A threonine sits in a loop of the target, a NirD/YgiW/YdeI family stress tolerance protein from Pseudomonadota, with two acidic residues just before it and a glycine just after. This loop, the adjoining strand, a helix and a second loop form the site that a 124-residue nanobody faces.

Target sequence: MKQILAGAALTLIASGAIAAEPAGGFRGPDSLRLVTVAEAGQLGDDTAVKLQGHIVKALGDEKYEFRDETGTITVEIEREKWNGVEATPDTLVEIQGEIDKDWYRSGVEVEVDGVRLVQ

Starting nanobody: QVQLQESGGGLEQAGDSLRLSCAASGLPGSRGTSGWFRQAPGKEREFVAYIQLALGTAYYTNSVKGRFTISRDNAKNTVYLQMNSLKPEDTAVYYCARSLGVNYTEDEDYYDYWGQGTQVTVSS

Here is the predicted structure of the unmutated complex.
Amino acid sequence: MKQILAGAALTLIASGAIAAEPAGGFRGPDSLRLVTVAEAGQLGDDTAVKLQGHIVKALGDEKYEFRDETGTITVEIEREKWNGVEATPDTLVEIQGEIDKDWYRSGVEVEVDGVRLVQ
Amino acid sequence: QVQLQESGGGLEQAGDSLRLSCAASGLPGSRGTSGWFRQAPGKEREFVAYIQLALGTAYYTNSVKGRFTISRDNAKNTVYLQMNSLKPEDTAVYYCARSLGVNYTEDEDYYDYWGQGTQVTVSS
């Protein structure tokens, strides 16, 4: 299924068909620093982060358990932020977002702005 | 199944040292957080120290800073609490705890696994 159209390049055949465009203009590496779950747990509120790992469990309310070699952390991924990625617990993904830490709530979470597959 | 087993408790004199160990089985040795908590007679259980198993970063409650050192040996899946310059107020049952998560490691409610505790008694 994922093999159908890896890129938006098939304009050669399209006779006026409108393909869905990816959101945003830039595709490639960004300057966000890659951190582990353990490191993310020690960062301050609103810190921008990028993590690689596995989304291993749905917790409800658009929250998921995200895991790497250093531990687990709760992440919030709204439906549109998935960017069309389909993931299982075995799928290695990269998430980007911000640390979400409130004084009245225990724990650090990541509020995810985007998900992509890791190649 | 997960098991945590504390050892090393005992009776000591003020000013002496003691080392507690917490051996874990059924958990990854380098993932998550391990903590020590203690409960003195008539008091609520309180946080003592934690260590991030991957990073080795440690944090201590103020009353033990400079006297206690938490450490880990991830290959043995074991965490230690070295307690130096013991005081009578260190008398308590000491519990080790583990979580696979990284959130609010001072809060006992976020630790999923607990040992049965080991008694430390410090006489003057």
């Amino acid at each position: 299924m994922k093999q159908i159209l890896a890129g938006a390049a098939l304009t050669l055949i399209a006779s006026g068909a409108i393909a869905a465009e990816p959101a945003g203009g830039f595709r490639g590496p960004d300057s966000l620093r890659l951190v582990t779950v353990a490191e993310a747990g020690q960062l301050g509120d609103d810190t921008a982060v990028k993590l690689q790992g596995h989304i291993v469990k749905a917790l409800g309310d658009e929250k998921y358990e995200f895991r790497d070699e250093t531990g687990t952390i709760t992440v919030e991924i709204e439906r549109e932020k998935w960017n069309g990625v389909e993931a299982t617990p075995d799928t290695l993904v990269e998430i980007q977002g911000e640390i979400d830490k409130d004084w009245y709530r225990s724990g650090v979470e990541v509020e995810v702005d985007g998900v992509r597959l890791v190649q | 199944q997960v098991q945590l087993q504390e050892s090393g408790g005992g009776l000591e004199q003020a000013g002496d040292s003691l080392r507690l160990s917490c051996a874990a089985s059924g958990l990854p040795g380098s993932r998550g957080t391990s903590g020590w908590f203690r409960q003195a007679p008539g008091k609520e259980r309180e946080f003592v120290a934690y260590i991030q198993l991957a990073l080795g970063t440690a944090y201590y409650t103020n009353s033990v800073k400079g006297r206690f050192t938490i450490s880990r040996d991830n290959a043995k899946n074991t965490v230690y609490l070295q307690m130096n310059s013991l005081k009578p107020e260190d008398t308590a049952v000491y519990y080790c705890a583990r979580s696979l998560g990284v959130n609010y490691t001072e809060d006992e409610d976020y630790y999923d696994y607990w040992g049965q505790g080991t008694q430390v008694t410090v006489s003057s």

Every structure and binding effect here is predicted by computation, and none has been measured in a laboratory. Numbering is sequential along each chain rather than by an antibody scheme. Each candidate carries replacements in the parent, the best binder so far.

## Candidate 1: R31I and L100Q

Q: In CDR1, Arg31 lies against target Glu69, Thr70 and Gly71 and hydrogen-bonds to the Asp68 backbone, close to the target's Arg67. In CDR3, Leu100 hydrogen-bonds through its backbone to target Thr72. What do R31I and L100Q do together?

A: The candidate ranks better and becomes the parent. Ile31 rests on target Thr70, while Gln100 keeps the backbone bonds and adds a hydrogen bond to target Arg67. Relieving repulsion between the arginines may help, but this pair cannot separate the two contributions.

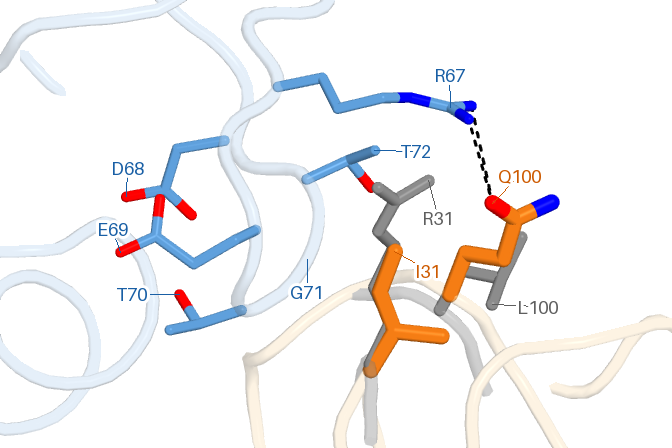
R31I and L100Q beside target Arg67 through Thr72, with old side chains gray, new ones orange and target residues blue. In every panel, a dashed line is a polar contact in that particular model; the description keeps to bonds found in a majority of the models.

## Candidate 2: A54S and G101I

Q: Ala54 in CDR2 touches target Thr70, and the backbone of Gly101 in CDR3 hydrogen-bonds to target Thr72. How do A54S and G101I fare?

A: They rank far worse, and the parent stays. No reliable binding arrangement emerges. Either a polar group at 54 or branched bulk at 101 could be responsible.

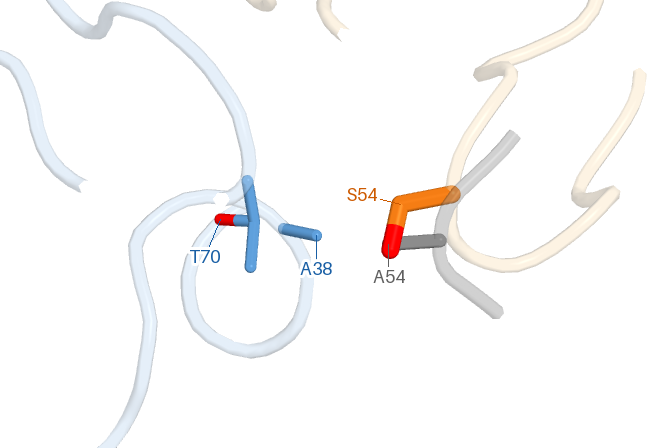
A54S with target Ala38 and Thr70.

## Candidate 3: G32S

Q: Gly32 in CDR1 shares a backbone-to-backbone hydrogen bond with target Thr70. What follows from G32S?

A: The replacement is predicted to be very harmful, and the binder can no longer be placed with confidence. The close approach of the backbones may leave no room for a side chain, or may require a bend that glycine adopts most easily.

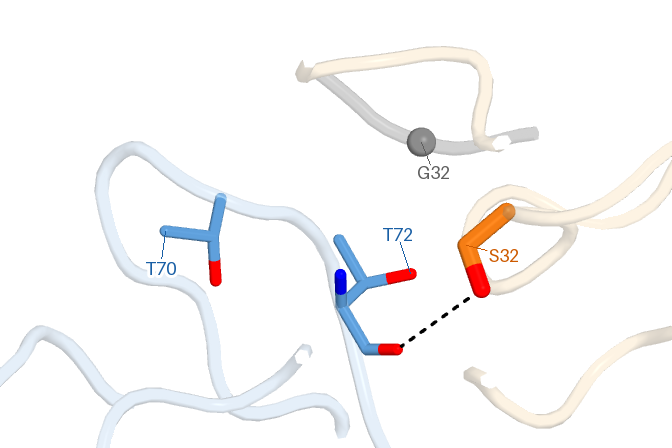
G32S with target Thr70 and Thr72.

## Candidate 4: L55F

Q: Leu55 in CDR2 lies against Ala38, Glu39 and Gln42 of the target helix. How does the aromatic replacement L55F compare?

A: It is far inferior by the score. Phe55 touches the same residues and binder Gln52 gains a hydrogen bond to target Gln42, but binder Gly32, Ala54 and Val102 lose contacts with target Thr70 or Gly71. The larger ring probably shifts the binder away from that loop.

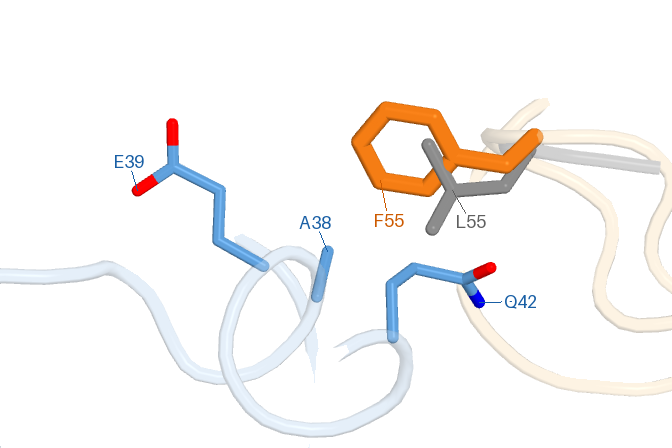
L55F with target Ala38, Glu39 and Gln42, the old binder overlaid on the new pose.

## Candidate 5: S30Q

Q: Ser30 in CDR1 only grazes target Glu69 and Thr70. What does S30Q change?

A: It is computed to be favorable and is carried forward. Gln30 hydrogen-bonds to the backbone of target Glu69, so its longer side chain seems to span a gap that serine cannot.

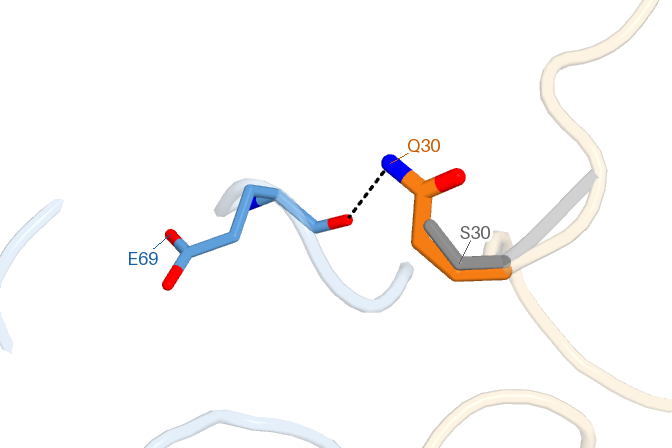
S30Q with target Glu69.

## Candidate 6: G101S

Q: Binder Gly101 offers its backbone to target Thr72 in a hydrogen bond. What is the effect of G101S?

A: This candidate ranks worse. Ser101 hardly meets Thr72, binder Gln100 loses one of its bonds to that residue, and binder Val102 leaves target Ile73. Even a small side chain appears to disturb the fit of CDR3 along the strand.

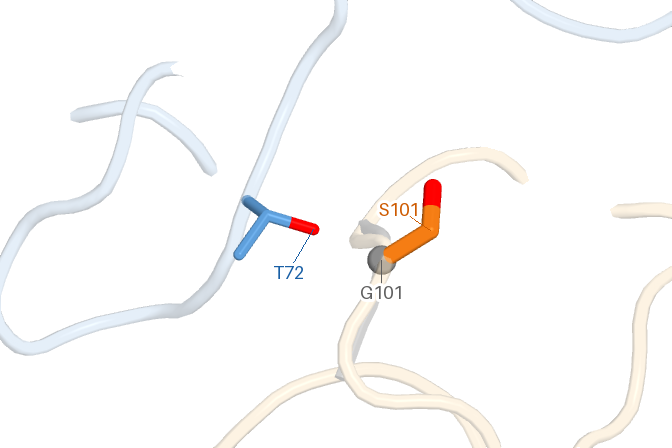
G101S with target Thr72.

## Candidate 7: Q100L

Q: In the current parent, Gln100 holds target Thr72 through backbone hydrogen bonds. What happens when Q100L restores the starting leucine?

A: The result is superior by the score and becomes the parent. The backbone bonds persist, binder Ile31 trades target Glu69 for Gly71, and binder Thr105 loses a hydrogen bond to target Ser106. These contacts do not clearly explain the gain. The reversal does suggest that R31I supplied the benefit in the first candidate.

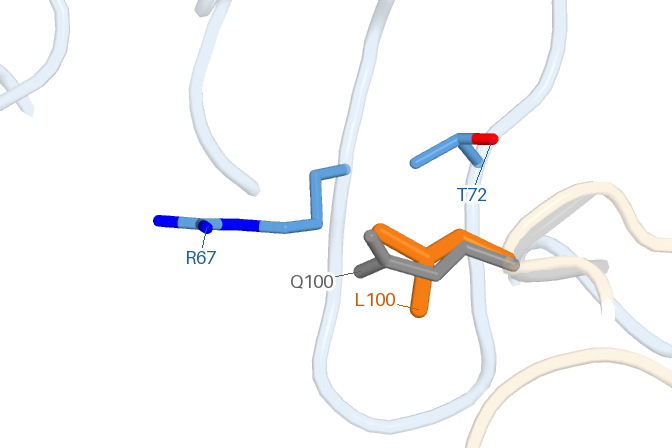
Q100L with target Arg67 and Thr72.

## Candidate 8: L55I and N103M

Q: Binder Leu55 covers target Ala38, Glu39 and Gln42. Asn103 in CDR3 sits against target Gly107 and Val108, hydrogen-bonding to the latter's backbone. Where do L55I and N103M lead?

A: Together they are predicted to destabilize the complex greatly. Both new residues keep their neighbors, but Met103 lacks the hydrogen bond, and binder Val102 loses target Gly71. The missing amide, the altered branching at 55 or both could be the cause.

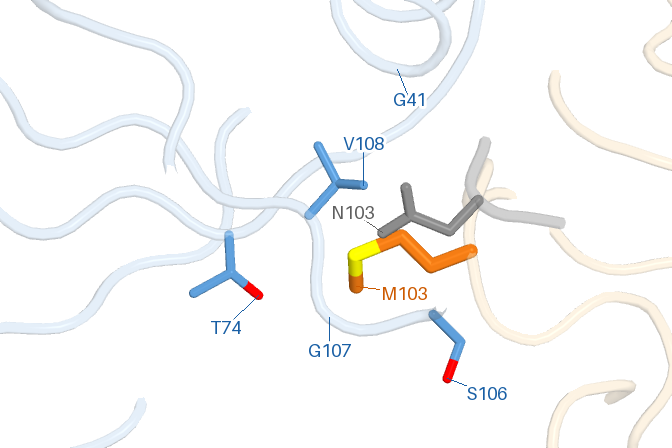
N103M with target Ser106, Gly107, Val108 and nearby residues.

## Candidate 9: G101L

Q: The parent's Gly101 still bonds through its backbone to target Thr72. How does a hydrophobic replacement, G101L, perform?

A: It ranks far worse and yields no dependable pose. Since serine costs less than leucine here, crowding against the strand is a plausible reason, though glycine's backbone freedom may also matter.

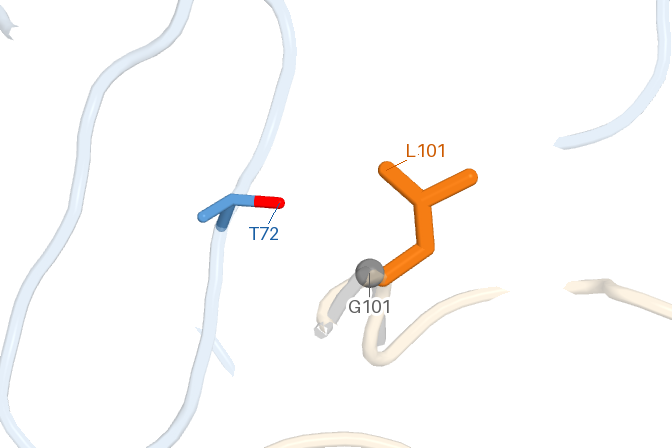
G101L with target Thr72.

## Candidate 10: N103T

Q: Binder Asn103 contacts target Gly107 and hydrogen-bonds to the Val108 backbone. What comes of N103T, which exchanges the amide for a hydroxyl and a methyl?

A: The replacement is computed to be unfavorable. Thr103 still touches both residues but makes no hydrogen bond. Its shorter side chain probably matches this loop less well than asparagine does.

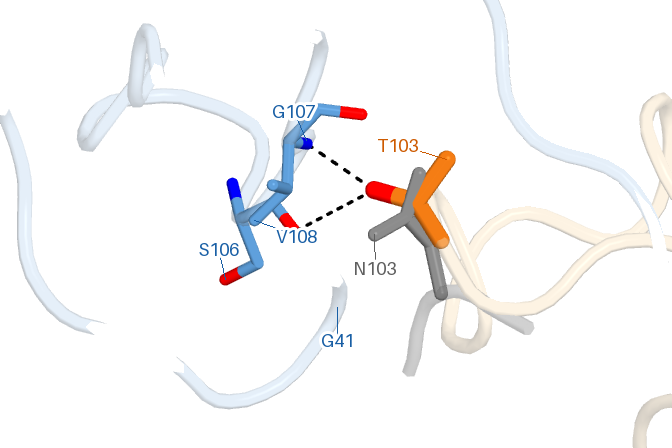
N103T with target Gly41, Ser106, Gly107 and Val108.

## Candidate 11: N103S

Q: With binder Asn103 again set against target Gly107 and Val108, what does N103S do?

A: It is inferior by the score. Ser103 keeps the hydrogen bond to Val108, and binder Tyr104 gains contacts with target Ser106, Gly107 and Glu109, yet binder Val102 loses target Ala38 and Gly71. The bond alone is evidently not enough. Asparagine may have the reach to make it while leaving Val102 seated.

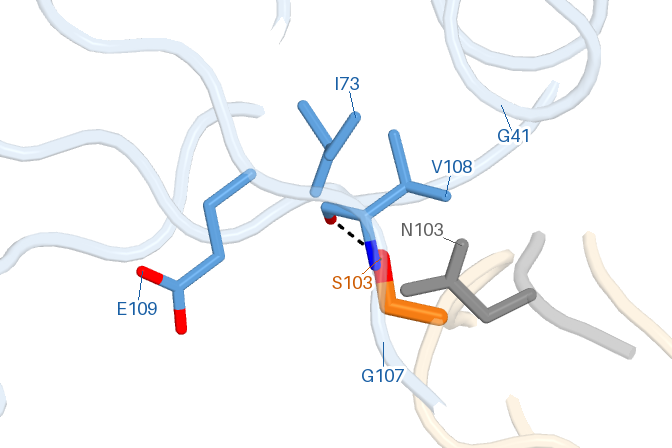
N103S with target Gly107, Val108, Glu109 and nearby residues.

## Candidate 12: L55F

Q: The parent now carries Gln30 and Leu100, and its Leu55 still meets target Ala38, Glu39 and Gln42. How does L55F fare in this setting?

A: Again it is predicted to be very harmful, this time without a trustworthy pose. The same outcome in two parents suggests that the ring fits poorly against the helix.

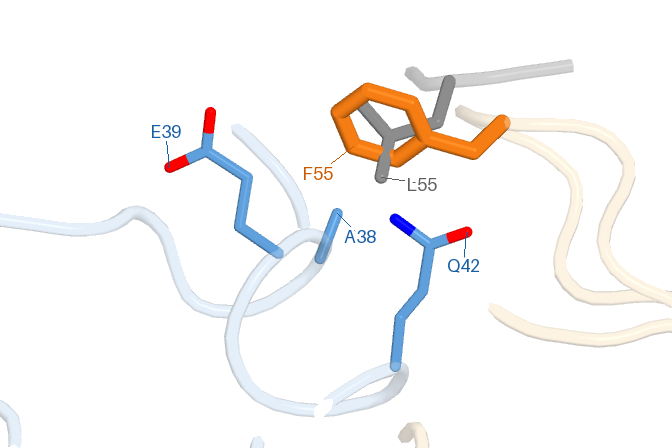
L55F with target Ala38, Glu39 and Gln42.

## Candidate 13: L100V and T105A

Q: Binder Leu100 bonds through its backbone to target Thr72, while Thr105 in CDR3 merely brushes target Ser106. What results from L100V with T105A?

A: The pair ranks far worse. Val100 keeps only the backbone-to-backbone bond, binder Gly101 loses its bond to Thr72, and Ala105 has no lasting target contact. Binder Ile31 and Val102 leave target Gly71, although Ile31 and Tyr104 gain contacts elsewhere. Valine's branching next to the backbone may distort CDR3, but neither replacement is tested alone.

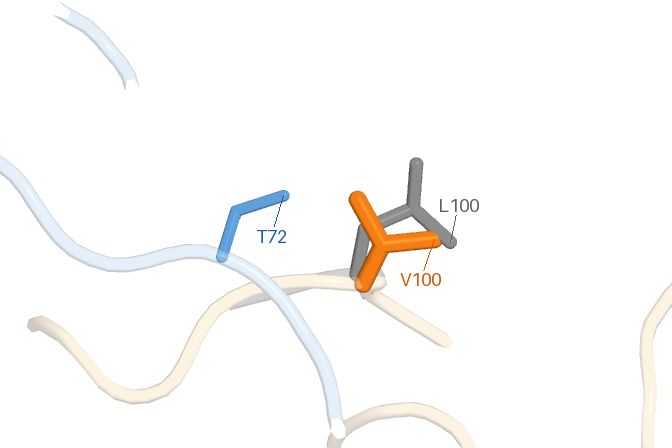
L100V with target Thr72.

## Candidate 14: A54L

Q: Binder Ala54 rests against target Thr70. What does the larger side chain of A54L bring?

A: It is computed to be strongly unfavorable. Leu54 keeps Thr70 and also reaches target Ala38, so the contacts alone do not explain the decline. The space between loop and helix may be too tight to hold leucine without strain.

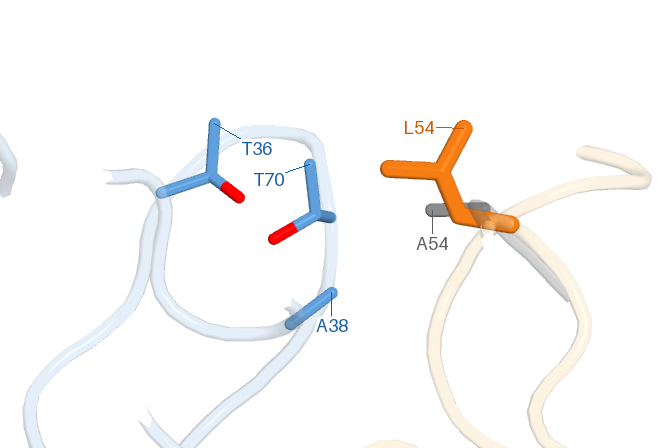
A54L with target Thr36, Ala38 and Thr70.

## Candidate 15: G32L

Q: Binder Gly32 pairs its backbone with that of target Thr70. How does G32L compare with the parent?

A: It is far inferior by the score, and the binder's placement becomes uncertain. Small, polar serine and large, hydrophobic leucine behave alike here, which points to a need for glycine itself.

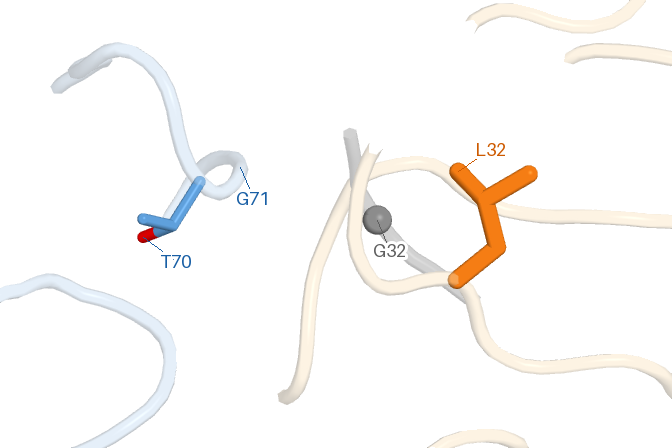
G32L with target Thr70 and Gly71.

## Candidate 16: T105M

Q: Binder Thr105 makes only glancing contact with target Ser106. What is the effect of T105M?

A: It is predicted to destabilize the complex greatly. Met105 finds no steady partner on the target. Binder Tyr104 gains target Arg105 and Gly107, while binder Val102 loses target Ala38 and Gly71. Threonine may help shape CDR3, an indirect role that would also fit the candidate containing T105A.

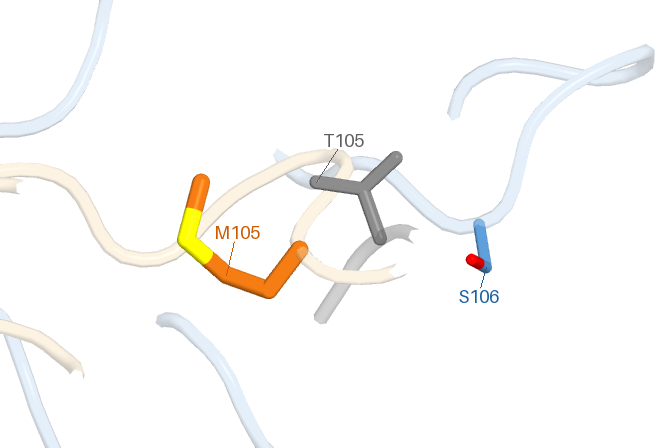
T105M with target Ser106.

## What this target wants

The best design overall is candidate 7. It ranks far better than the starting nanobody, has a confidently predicted interface, and differs from the start only by S30Q and R31I.

Final nanobody: QVQLQESGGGLEQAGDSLRLSCAASGLPGQIGTSGWFRQAPGKEREFVAYIQLALGTAYYTNSVKGRFTISRDNAKNTVYLQMNSLKPEDTAVYYCARSLGVNYTEDEDYYDYWGQGTQVTVSS

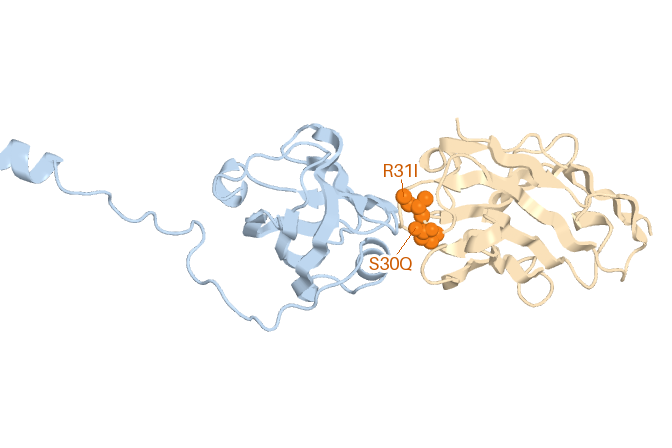
The whole final complex, with the target pale blue, the binder pale orange and the side chains changed by S30Q and R31I as orange spheres.

Around target Thr70, the predictions favor a binder with Gln30, long and polar enough to reach the target backbone, an uncharged Ile31 in place of arginine, and glycine at 32. Along the strand at target Thr72, they favor binder Leu100 and Gly101, which hydrogen-bond through their backbones. Binder Val102, never itself replaced, continues that pairing and nestles among target Val37, Ala38, Gly71 and Ile73. Many inferior candidates loosen its contacts.

In CDR2, the predictions favor a small Ala54 beside target Thr70 and an aliphatic Leu55 on the helix. Toward the second loop, they favor the amide of binder Asn103 against the backbone of target Val108, with binder Thr105 retained nearby. They argue against side chains at binder positions 32 and 101, extra bulk at 54 or 55, shorter residues at 103, and contacts gained at the edge of the site at the expense of those with target Thr70 through Thr72.